# Mutating a minibinder against ribosomal RNA methyltransferase H

The target is ribosomal RNA large subunit methyltransferase H from Helicobacter sp. 15-1451, or possibly one domain of it. Its site combines helical surfaces with an adjoining loop, and the binder is a 92-residue miniprotein. Every structure and every effect on binding here is a computational prediction, with nothing measured.

Target sequence: MIKIRLYCICKPEKDHFFMIAEHYQKLCRGIGVVLELHSLFSKKLHSVHKQREAKKFYDELFMPYLHDAFCVALSPNGKVVDTEQFAQFMANKSLIHCFVGGAYGLSHEFQAACHQNFSLSPLTFSHKIAHIVLCEQIYRAMSILCHHPYHK

Starting binder: MTPDELIERFAALAARYDESEAAREELRRFVEENAEALLEAIWSHPDPGVRRILLLVFHLLAVGLPNADRARRESMRRRGLDPDEDLAPPEQ

Modelled complex:
């Protein structure tokens, strides 16, 4: 059994995007993958108007979760990987922590502290859309690992 | 608009989706007004990885957009897919 924890910067809201993320959570459970969705938010972010300040707050929110897991950062600056390459990152791991920054992205310092930085597309998406794309790509990558373990 | 221009505009608007409610409405309006042409352009995209992700994003936004949802359903049916089983078409 593998556990994947997704950490994003967002208010916990039960909107249409939340329902789609839960759909993939259920699909992952069906293939033996525990996908946990963690929405982190601080009221301090309401008063932040500068990219540098926002990234410092993201670092503070994410720092406690850099331990005891294989830590990966989703970043537009990361290496673009296809689904099979993404699956290889997650192979042979029992616990993975994935981080999606808020509107201003992740700091270079935080990305350097992660085991891996990656991007799922040459396209850039807003952080809420990127979060859902990540949920789908996790399900697809783990499906490859569960269904095609030995194609030569 | 050409297929390439439709895709470029879609991606640019999707990048800005969380900036404001106006940005969200602009993307929704663009998708609703250009649904059939945009969806055909996406299906014709030569890169399968990009095509899959753009289809996913289109399908996510089509919820609650009558023209986009109709276009999505017709497109899936033409391709032998059940529009009620998945939010996005599966990769073969």
């Amino acid at each position: 059994m593998i556990k994947i924890r997704l950490y994003c910067i967002c208010k916990p809201e039960k909107d249409h995007f939340f329902m789609i993320a839960e759909h993939y959570q259920k699909l992952c459970r069906g293939i033996g993958v525990v996908l946990e969705l963690h929405s982190l938010f601080s009221k301090k972010l309401h008063s932040v108007h500068k990219q540098r300040e926002a990234k410092k707050f993201y670092d503070e929110l994410f720092m406690p979760y850099l331990h005891d897991a294989f830590c990966v950062a989703l970043s537009p600056n990361g290496k673009v990987v296809d689904t099979e390459q993404f699956a290889q990152f997650m192979a042979n791991k029992s616990l993975i922590h994935c981080f999606v920054g808020g509107a201003y992205g992740l700091s270079h310092e935080f990305q350097a502290a992660c085991h891996q930085n990656f991007s799922l597309s040459p396209l850039t998406f807003s952080h809420k859309i990127a979060h859902i794309v990540l949920c789908e790509q996790i399900y697809r990558a783990m499906s490859i690992l569960c269904h095609h373990p030995y194609h030569k | 608009m050409t297929p390439d221009e439709l895709i470029e505009r879609f991606a640019a608007l999707a990048a800005r989706y969380d900036e404001s409610e106006a940005a969200r409405e602009e993307l929704r309006r663009f998708v609703e007004e250009n649904a059939e042409a945009l969806l055909e352009a996406i299906w014709s995209h030569p890169d399968p990885g990009v095509r899959r992700i753009l289809l996913l994003v289109f399908h996510l936004l089509a919820v609650g957009l009558p023209n986009a949802d109709r276009a999505r359903r017709e497109s899936m049916r033409r391709r032998g897919l059940d529009p009620d089983e998945d939010l996005a078409p599966p990769e073969q």

The target's loop runs from L120 to S126, flanked by helical stretches spanning H16 to L27 and H127 to R140. The binder meets them mainly with helices 1 and 3. Each candidate is built from, and compared with, the incumbent, the best design so far.

## A14S and L56G

Does the A14S/L56G variant gain or lose affinity for the target?

Prediction: It loses a great deal, and no reliable bound structure emerges.

In helix 1, the binder's A14 rests against target F125, while L56 in helix 3 covers target V133 and E136. Serine adds polarity beside an aromatic ring, and glycine removes a side chain and loosens a helix. Either could be responsible.

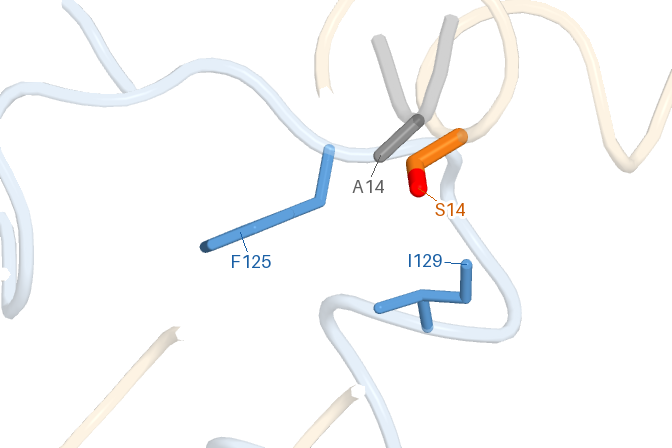
A14S near target F125 and I129, with the old side chain gray, the new one orange and target residues blue. Each close-up shows one of several predicted models, with close polar atoms joined by dashes; a bond that most other predictions lack is treated as absent in the text.

## L54F

Might L54F make this a weaker binder?

Prediction: Yes, weaker.

The binder's L54, in helix 3, touches target L123. Phenylalanine keeps that contact and also reaches F125. The contacts don't explain the loss, though the rigid ring may fit less comfortably.

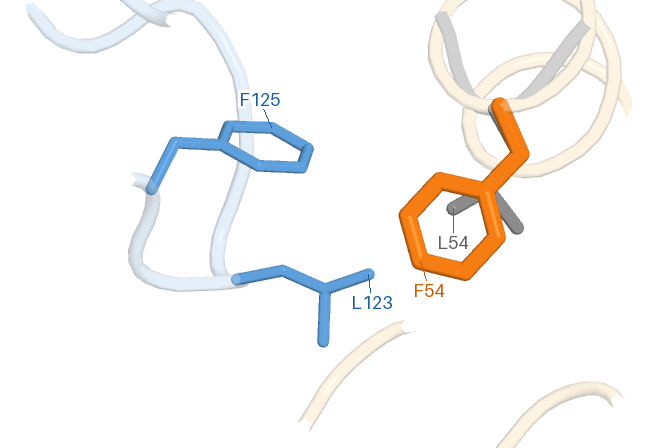
L54F with target L123 and F125.

## R52Q

Is R52Q likely to harm binding?

Prediction: No, it is likely neutral, and the incumbent stays.

The binder's R52, in helix 3, forms a salt bridge with target E136 but sits near the similarly charged R140. Glutamine gives up the bridge and hydrogen bonds to R140. Losing an attraction and a repulsion together may roughly cancel.

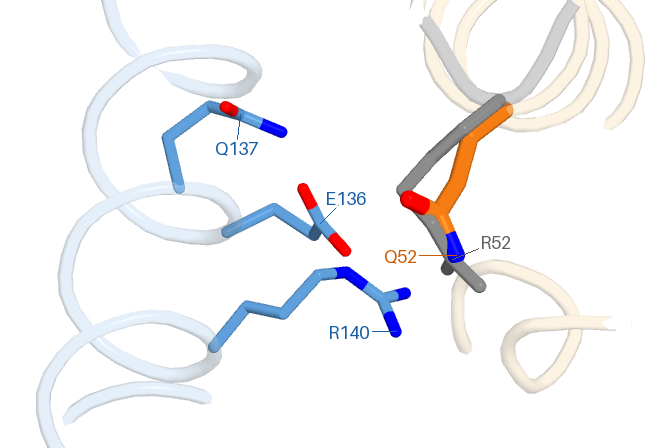
R52Q with target E136, Q137 and R140.

## Y17Q

Should we expect Y17Q to leave binding intact, or change it?

Prediction: Change it, much for the worse.

The binder's Y17, in helix 1, lies against target F17 and I129. Glutamine keeps I129 and hydrogen bonds to S126, but loses F17. Next door, binder D18 loses its bonds to S126 and the K128 backbone. A polar amide seems a poor substitute for a ring on this hydrophobic patch.

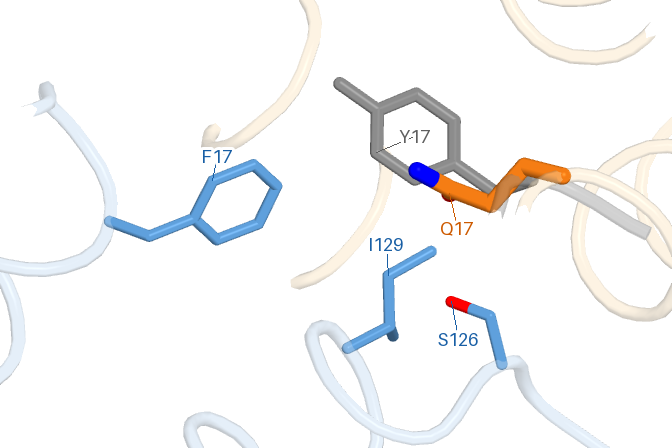
Y17Q with target F17, S126 and I129.

## Y17L and L87F

Would you expect Y17L with L87F to destabilise the complex?

Prediction: Yes, severely.

Leucine at binder position 17 still touches target F17 and I129. In the binder's tail loop, L87 meets target I20 and H23, whereas phenylalanine meets only I20. Position 17 may need a flat ring as well as hydrophobicity, but this pair cannot establish that.

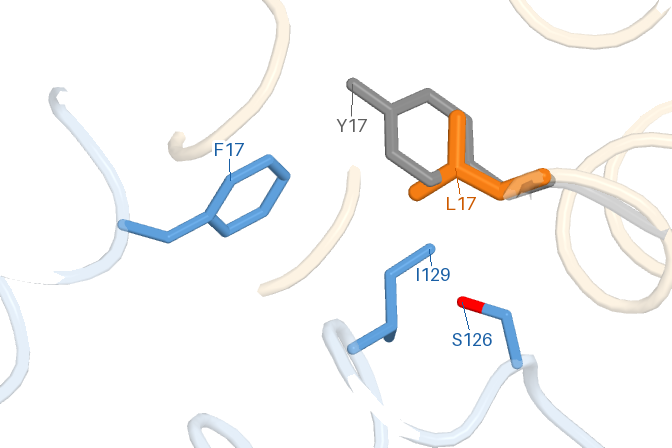
Y17L with target F17, S126 and I129.

## R52Y and L60M

Do R52Y and L60M make this a weaker binder?

Prediction: Yes, weaker.

Tyrosine at binder position 52 trades the salt bridge for hydrogen bonds to target E136 and R140. Further along helix 3, methionine keeps L60's contacts with target I20 and I132 but loses its backbone hydrogen bond to H16. Binder D18 also drops a bond to target H127. These losses may outweigh the new bonds.

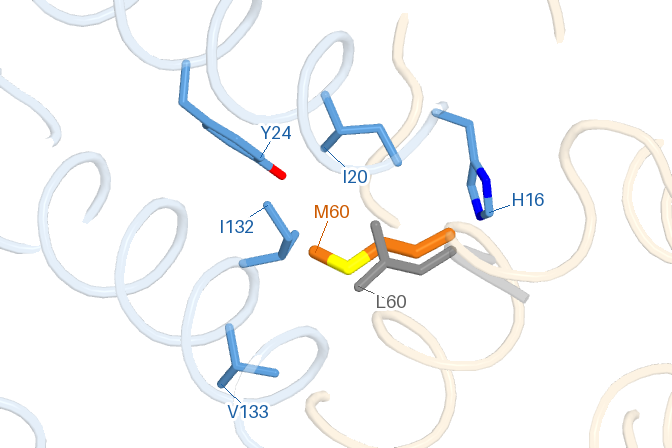
L60M with target H16, I20, Y24, I132 and V133.

## L56N

Does the L56N variant gain or lose affinity?

Prediction: It loses affinity heavily.

Asparagine hydrogen bonds to target E136 but abandons leucine's contact with V133. Binder L60 picks up target Y24 and V133, while binder D18 loses its bond to S126. The new hydrogen bond apparently cannot replace leucine's nonpolar cover.

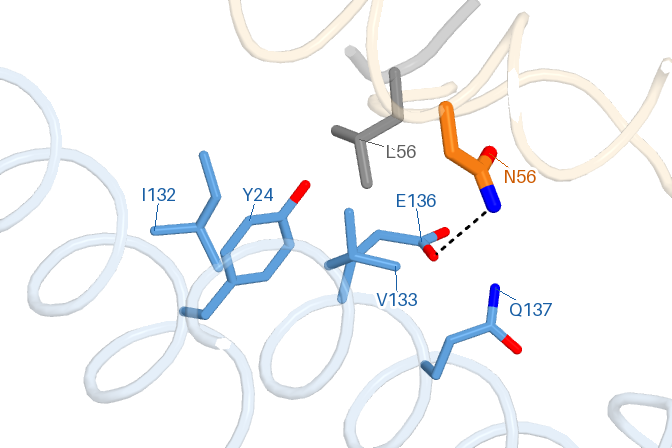
L56N with target Y24, I132, V133, E136 and Q137.

## I53Q

Could I53Q weaken the binder's hold on the target?

Prediction: It strengthens it, and I53Q is carried forward in a new incumbent.

The binder's I53, in helix 3, touches target F125 and V133. Glutamine gives up F125 but keeps V133, and hydrogen bonds to S121 and the L120 backbone. Binder L60 also gains contact with target F17. Glutamine probably suits this spot because its amide reaches the loop's polar groups while the side chain still meets the valine.

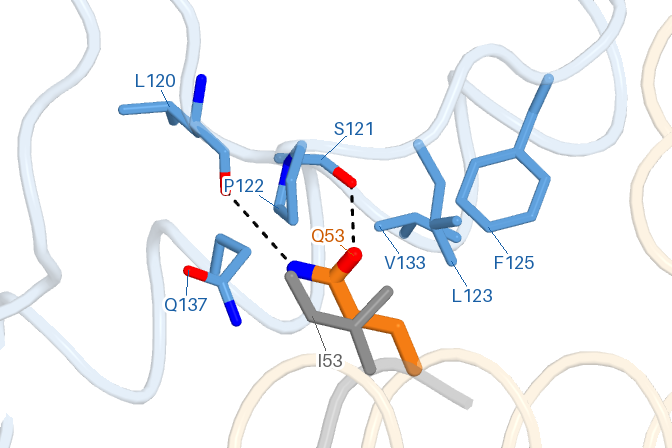
I53Q with target L120, S121, P122, L123, F125, V133 and Q137.

## D18T and V63Y

Are D18T and V63Y likely to harm binding?

Prediction: Yes, likely very harmful.

The binder's D18 hydrogen bonds to target S126 and the backbone of H127 and K128, where a helix begins and a carboxylate is a natural cap. Of that network, threonine manages only a bond to H127. In a binder loop, tyrosine touches target H16 as V63 does, and binder R52 loses its salt bridge. The broken cap is a plausible cause, though not an isolated one.

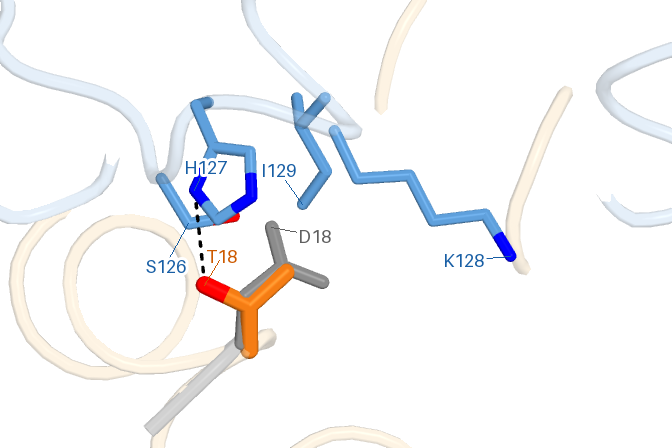
D18T with target S126, H127, K128 and I129.

## A15Y and Y17W

Should we expect A15Y with Y17W to leave binding intact?

Prediction: No, it gets far worse, with no dependable placement on the target.

The binder's A15 only grazes target T124, F125 and S126, while Y17 sits against F17 and I129. Both mutations enlarge helix 1's side chains, so crowding is a reasonable guess.

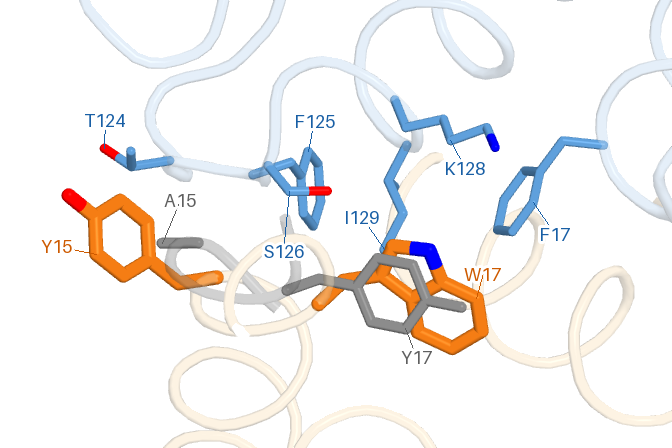
Y17W and A15Y with target F17, T124, F125, S126, K128 and I129.

## A11I and L54K

Would you expect A11I with L54K to destabilise the complex?

Prediction: Yes, greatly, leaving the binding arrangement uncertain.

The binder's A11, in helix 1, brushes target T124, and L54 meets L123. Isoleucine adds bulk, while lysine brings charge to a hydrophobic contact. Either could upset the fit against the loop.

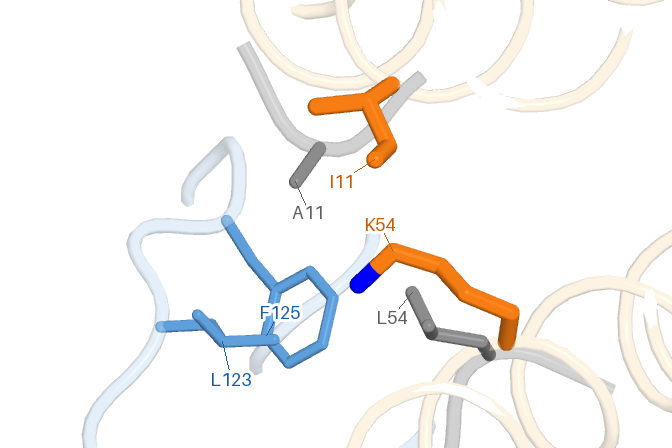
L54K and A11I with target L123 and F125.

## A14I

Does A14I make this a weaker binder?

Prediction: Yes, much weaker.

Isoleucine keeps alanine's contact with target F125 and its backbone bonding to S126, and adds I129. Binder A15 settles against target T124, but binder R52 loses its bridge to E136. The contacts alone don't explain so large a drop. A branched side chain may strain this close approach between backbones.

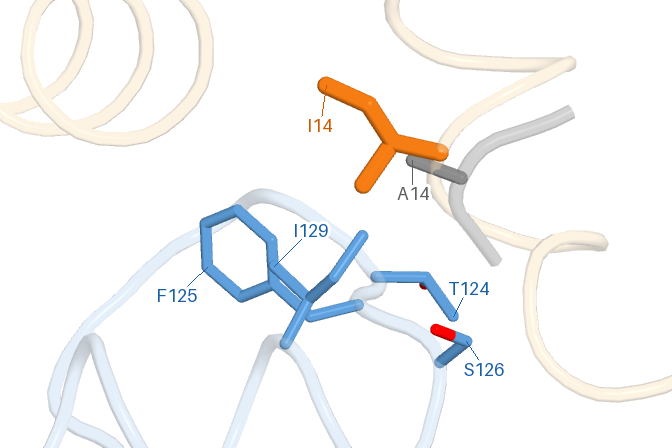
A14I with target T124, F125, S126 and I129.

## V50I and L56K

Does the V50I/L56K variant gain or lose affinity?

Prediction: It loses affinity sharply.

In helix 3, the binder's V50 rests on target P122, which isoleucine only skims. Lysine at 56 forms a salt bridge with target E136 but loses leucine's contacts with I132 and V133. Binder A14, R52 and L60 also lose interactions. As with L56N, the result suggests that position 56 needs a hydrophobic side chain, though V50I may contribute.

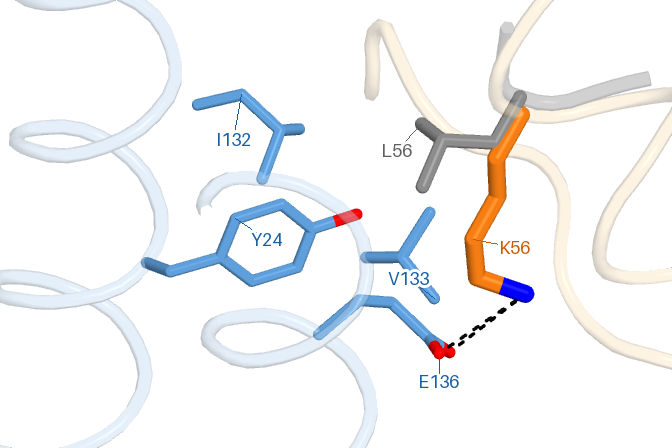
L56K with target Y24, I132, V133 and E136.

## Y17D and R52I

Might Y17D with R52I make this a weaker binder?

Prediction: Yes, far weaker.

Aspartate at binder position 17 leaves target F17 and I129 to hydrogen bond with H127, and isoleucine at 52 finds no lasting partner. The binder shifts, its A14 losing target F125 and its D18 losing S126. New links from binder E19 to target H127 and binder R24 to target E13 evidently do not compensate.

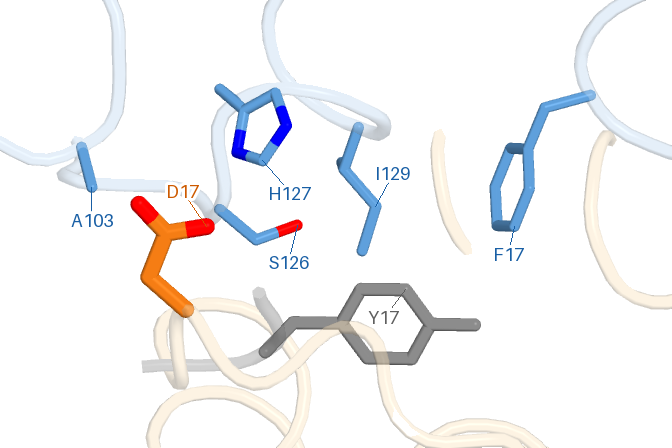
Y17D with target F17, A103, S126, H127 and I129.

## D18G and R52S

Are D18G and R52S likely to harm binding?

Prediction: Yes, likely very harmful, and no trustworthy complex emerges.

Glycine removes the binder carboxylate that meets target S126, H127 and K128, and serine is probably too short to bridge to E136. Since R52Q gives up that bridge harmlessly, D18G is the stronger suspect.

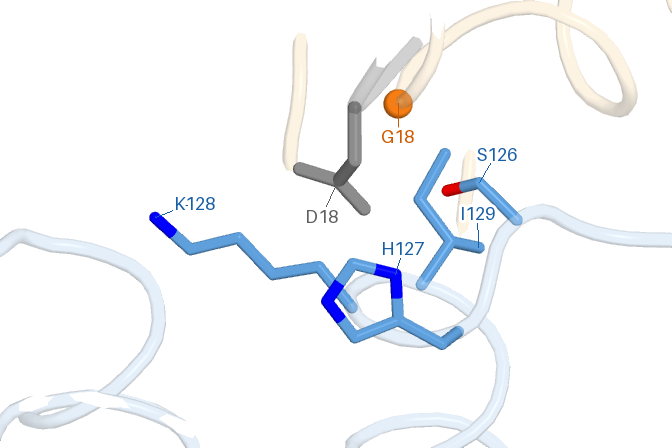
D18G with target S126, H127, K128 and I129.

## A14K

Should we expect A14K to leave binding intact, or change it?

Prediction: Change it, drastically for the worse, with no convincing bound position.

A long, charged side chain replaces the binder's alanine beside target F125. Together with A14I, this suggests there is little room where the binder's backbone meets S126.

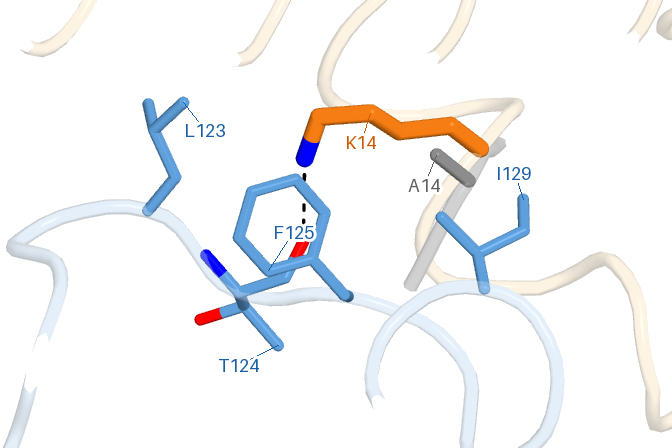
A14K with target L123, T124, F125 and I129.

## L87F and E91P

Would you expect L87F with E91P to destabilise the complex?

Prediction: No, it is likely stabilised, and both mutations join the incumbent.

By now, neither L87 nor E91 in the binder's tail holds a persistent target contact. Phenylalanine just brushes target I20, proline makes no stable contact, and binder R52 loses its salt bridge. The contacts don't account for the gain, though proline might stiffen the tail. L87F's presence here points to Y17L as the likelier problem in their earlier pairing, albeit on a different background.

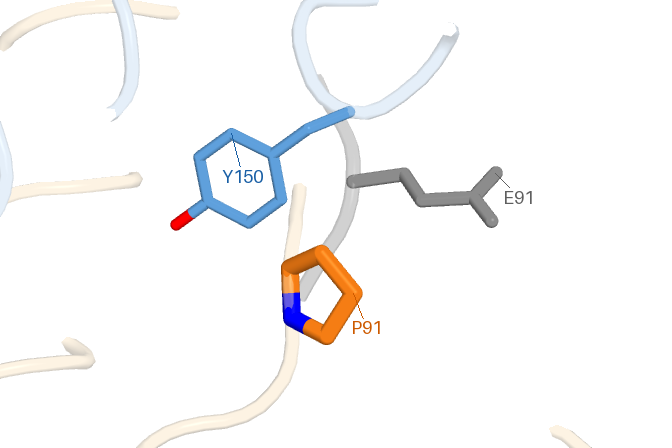
E91P with target Y150, the old binder laid onto the new pose.

## Y17F and L60A

Do Y17F and L60A make this a weaker binder?

Prediction: No, a stronger one, and both are carried forward.

Phenylalanine at binder position 17 sheds the hydroxyl but keeps a ring against target F17 and I129. Alanine at 60 gives up target I20 and I132 while keeping the backbone bond to H16. Binder L56 now reaches target Y24, and binder D86 hydrogen bonds to H23. The smaller residue may let its neighbours settle closer, but neither mutation can be credited alone.

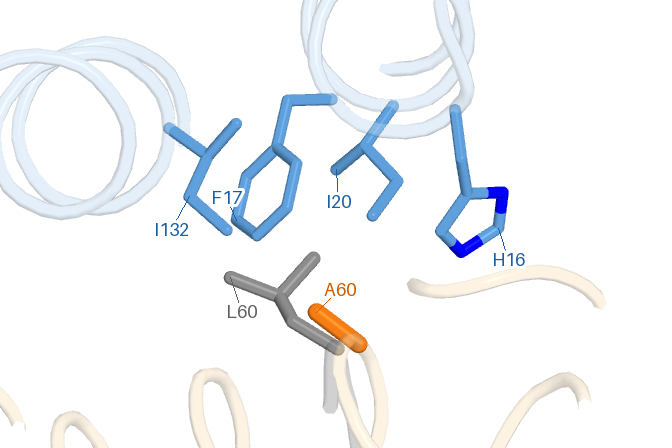
L60A with target H16, F17, I20 and I132.

## What this target wants

The best design overall carries Y17F, I53Q, L60A, L87F and E91P. It is predicted to bind far better than the start, with a confidently modelled interface.

Final binder: MTPDELIERFAALAARFDESEAAREELRRFVEENAEALLEAIWSHPDPGVRRQLLLVFHALAVGLPNADRARRESMRRRGLDPDEDFAPPPQ

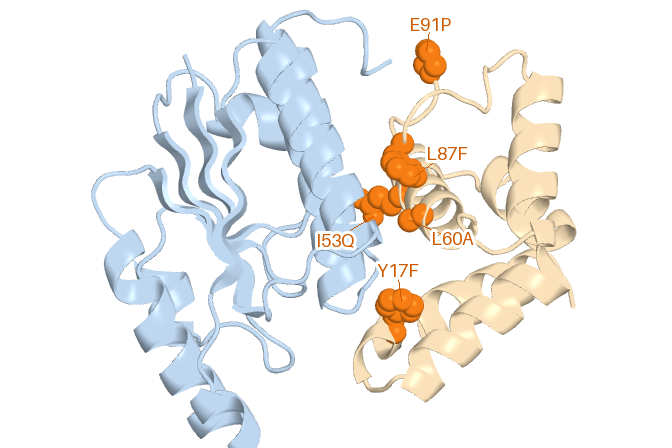
The final complex, with the target pale blue, the binder pale orange and side chains that differ from the start as orange spheres.

On the binder's helix 1, the predictions favor a small alanine at 14 beside target F125, a phenylalanine or tyrosine ring at 17 against target F17 and I129, and aspartate at 18 to engage target S126 through K128.

On helix 3, they favor glutamine at 53, bonding to target L120 and S121, among hydrophobic neighbours. These are leucine at 54 by target L123, leucine at 56 over I132 and V133, and the unmutated valine at 57 against F125 and I129. Position 52 accepts glutamine, so its salt bridge looks dispensable.

Alanine at 60 and the tail's F87 and P91 are favored only as parts of paired mutations. In the final model, that tail lies against target H16, I20, H23 and Y24.

The predictions argue against extra bulk at binder positions 14 and 54, against losing the ring at 17 or the carboxylate at 18, and against trading the hydrophobic cover at 56 for a hydrogen bond or salt bridge.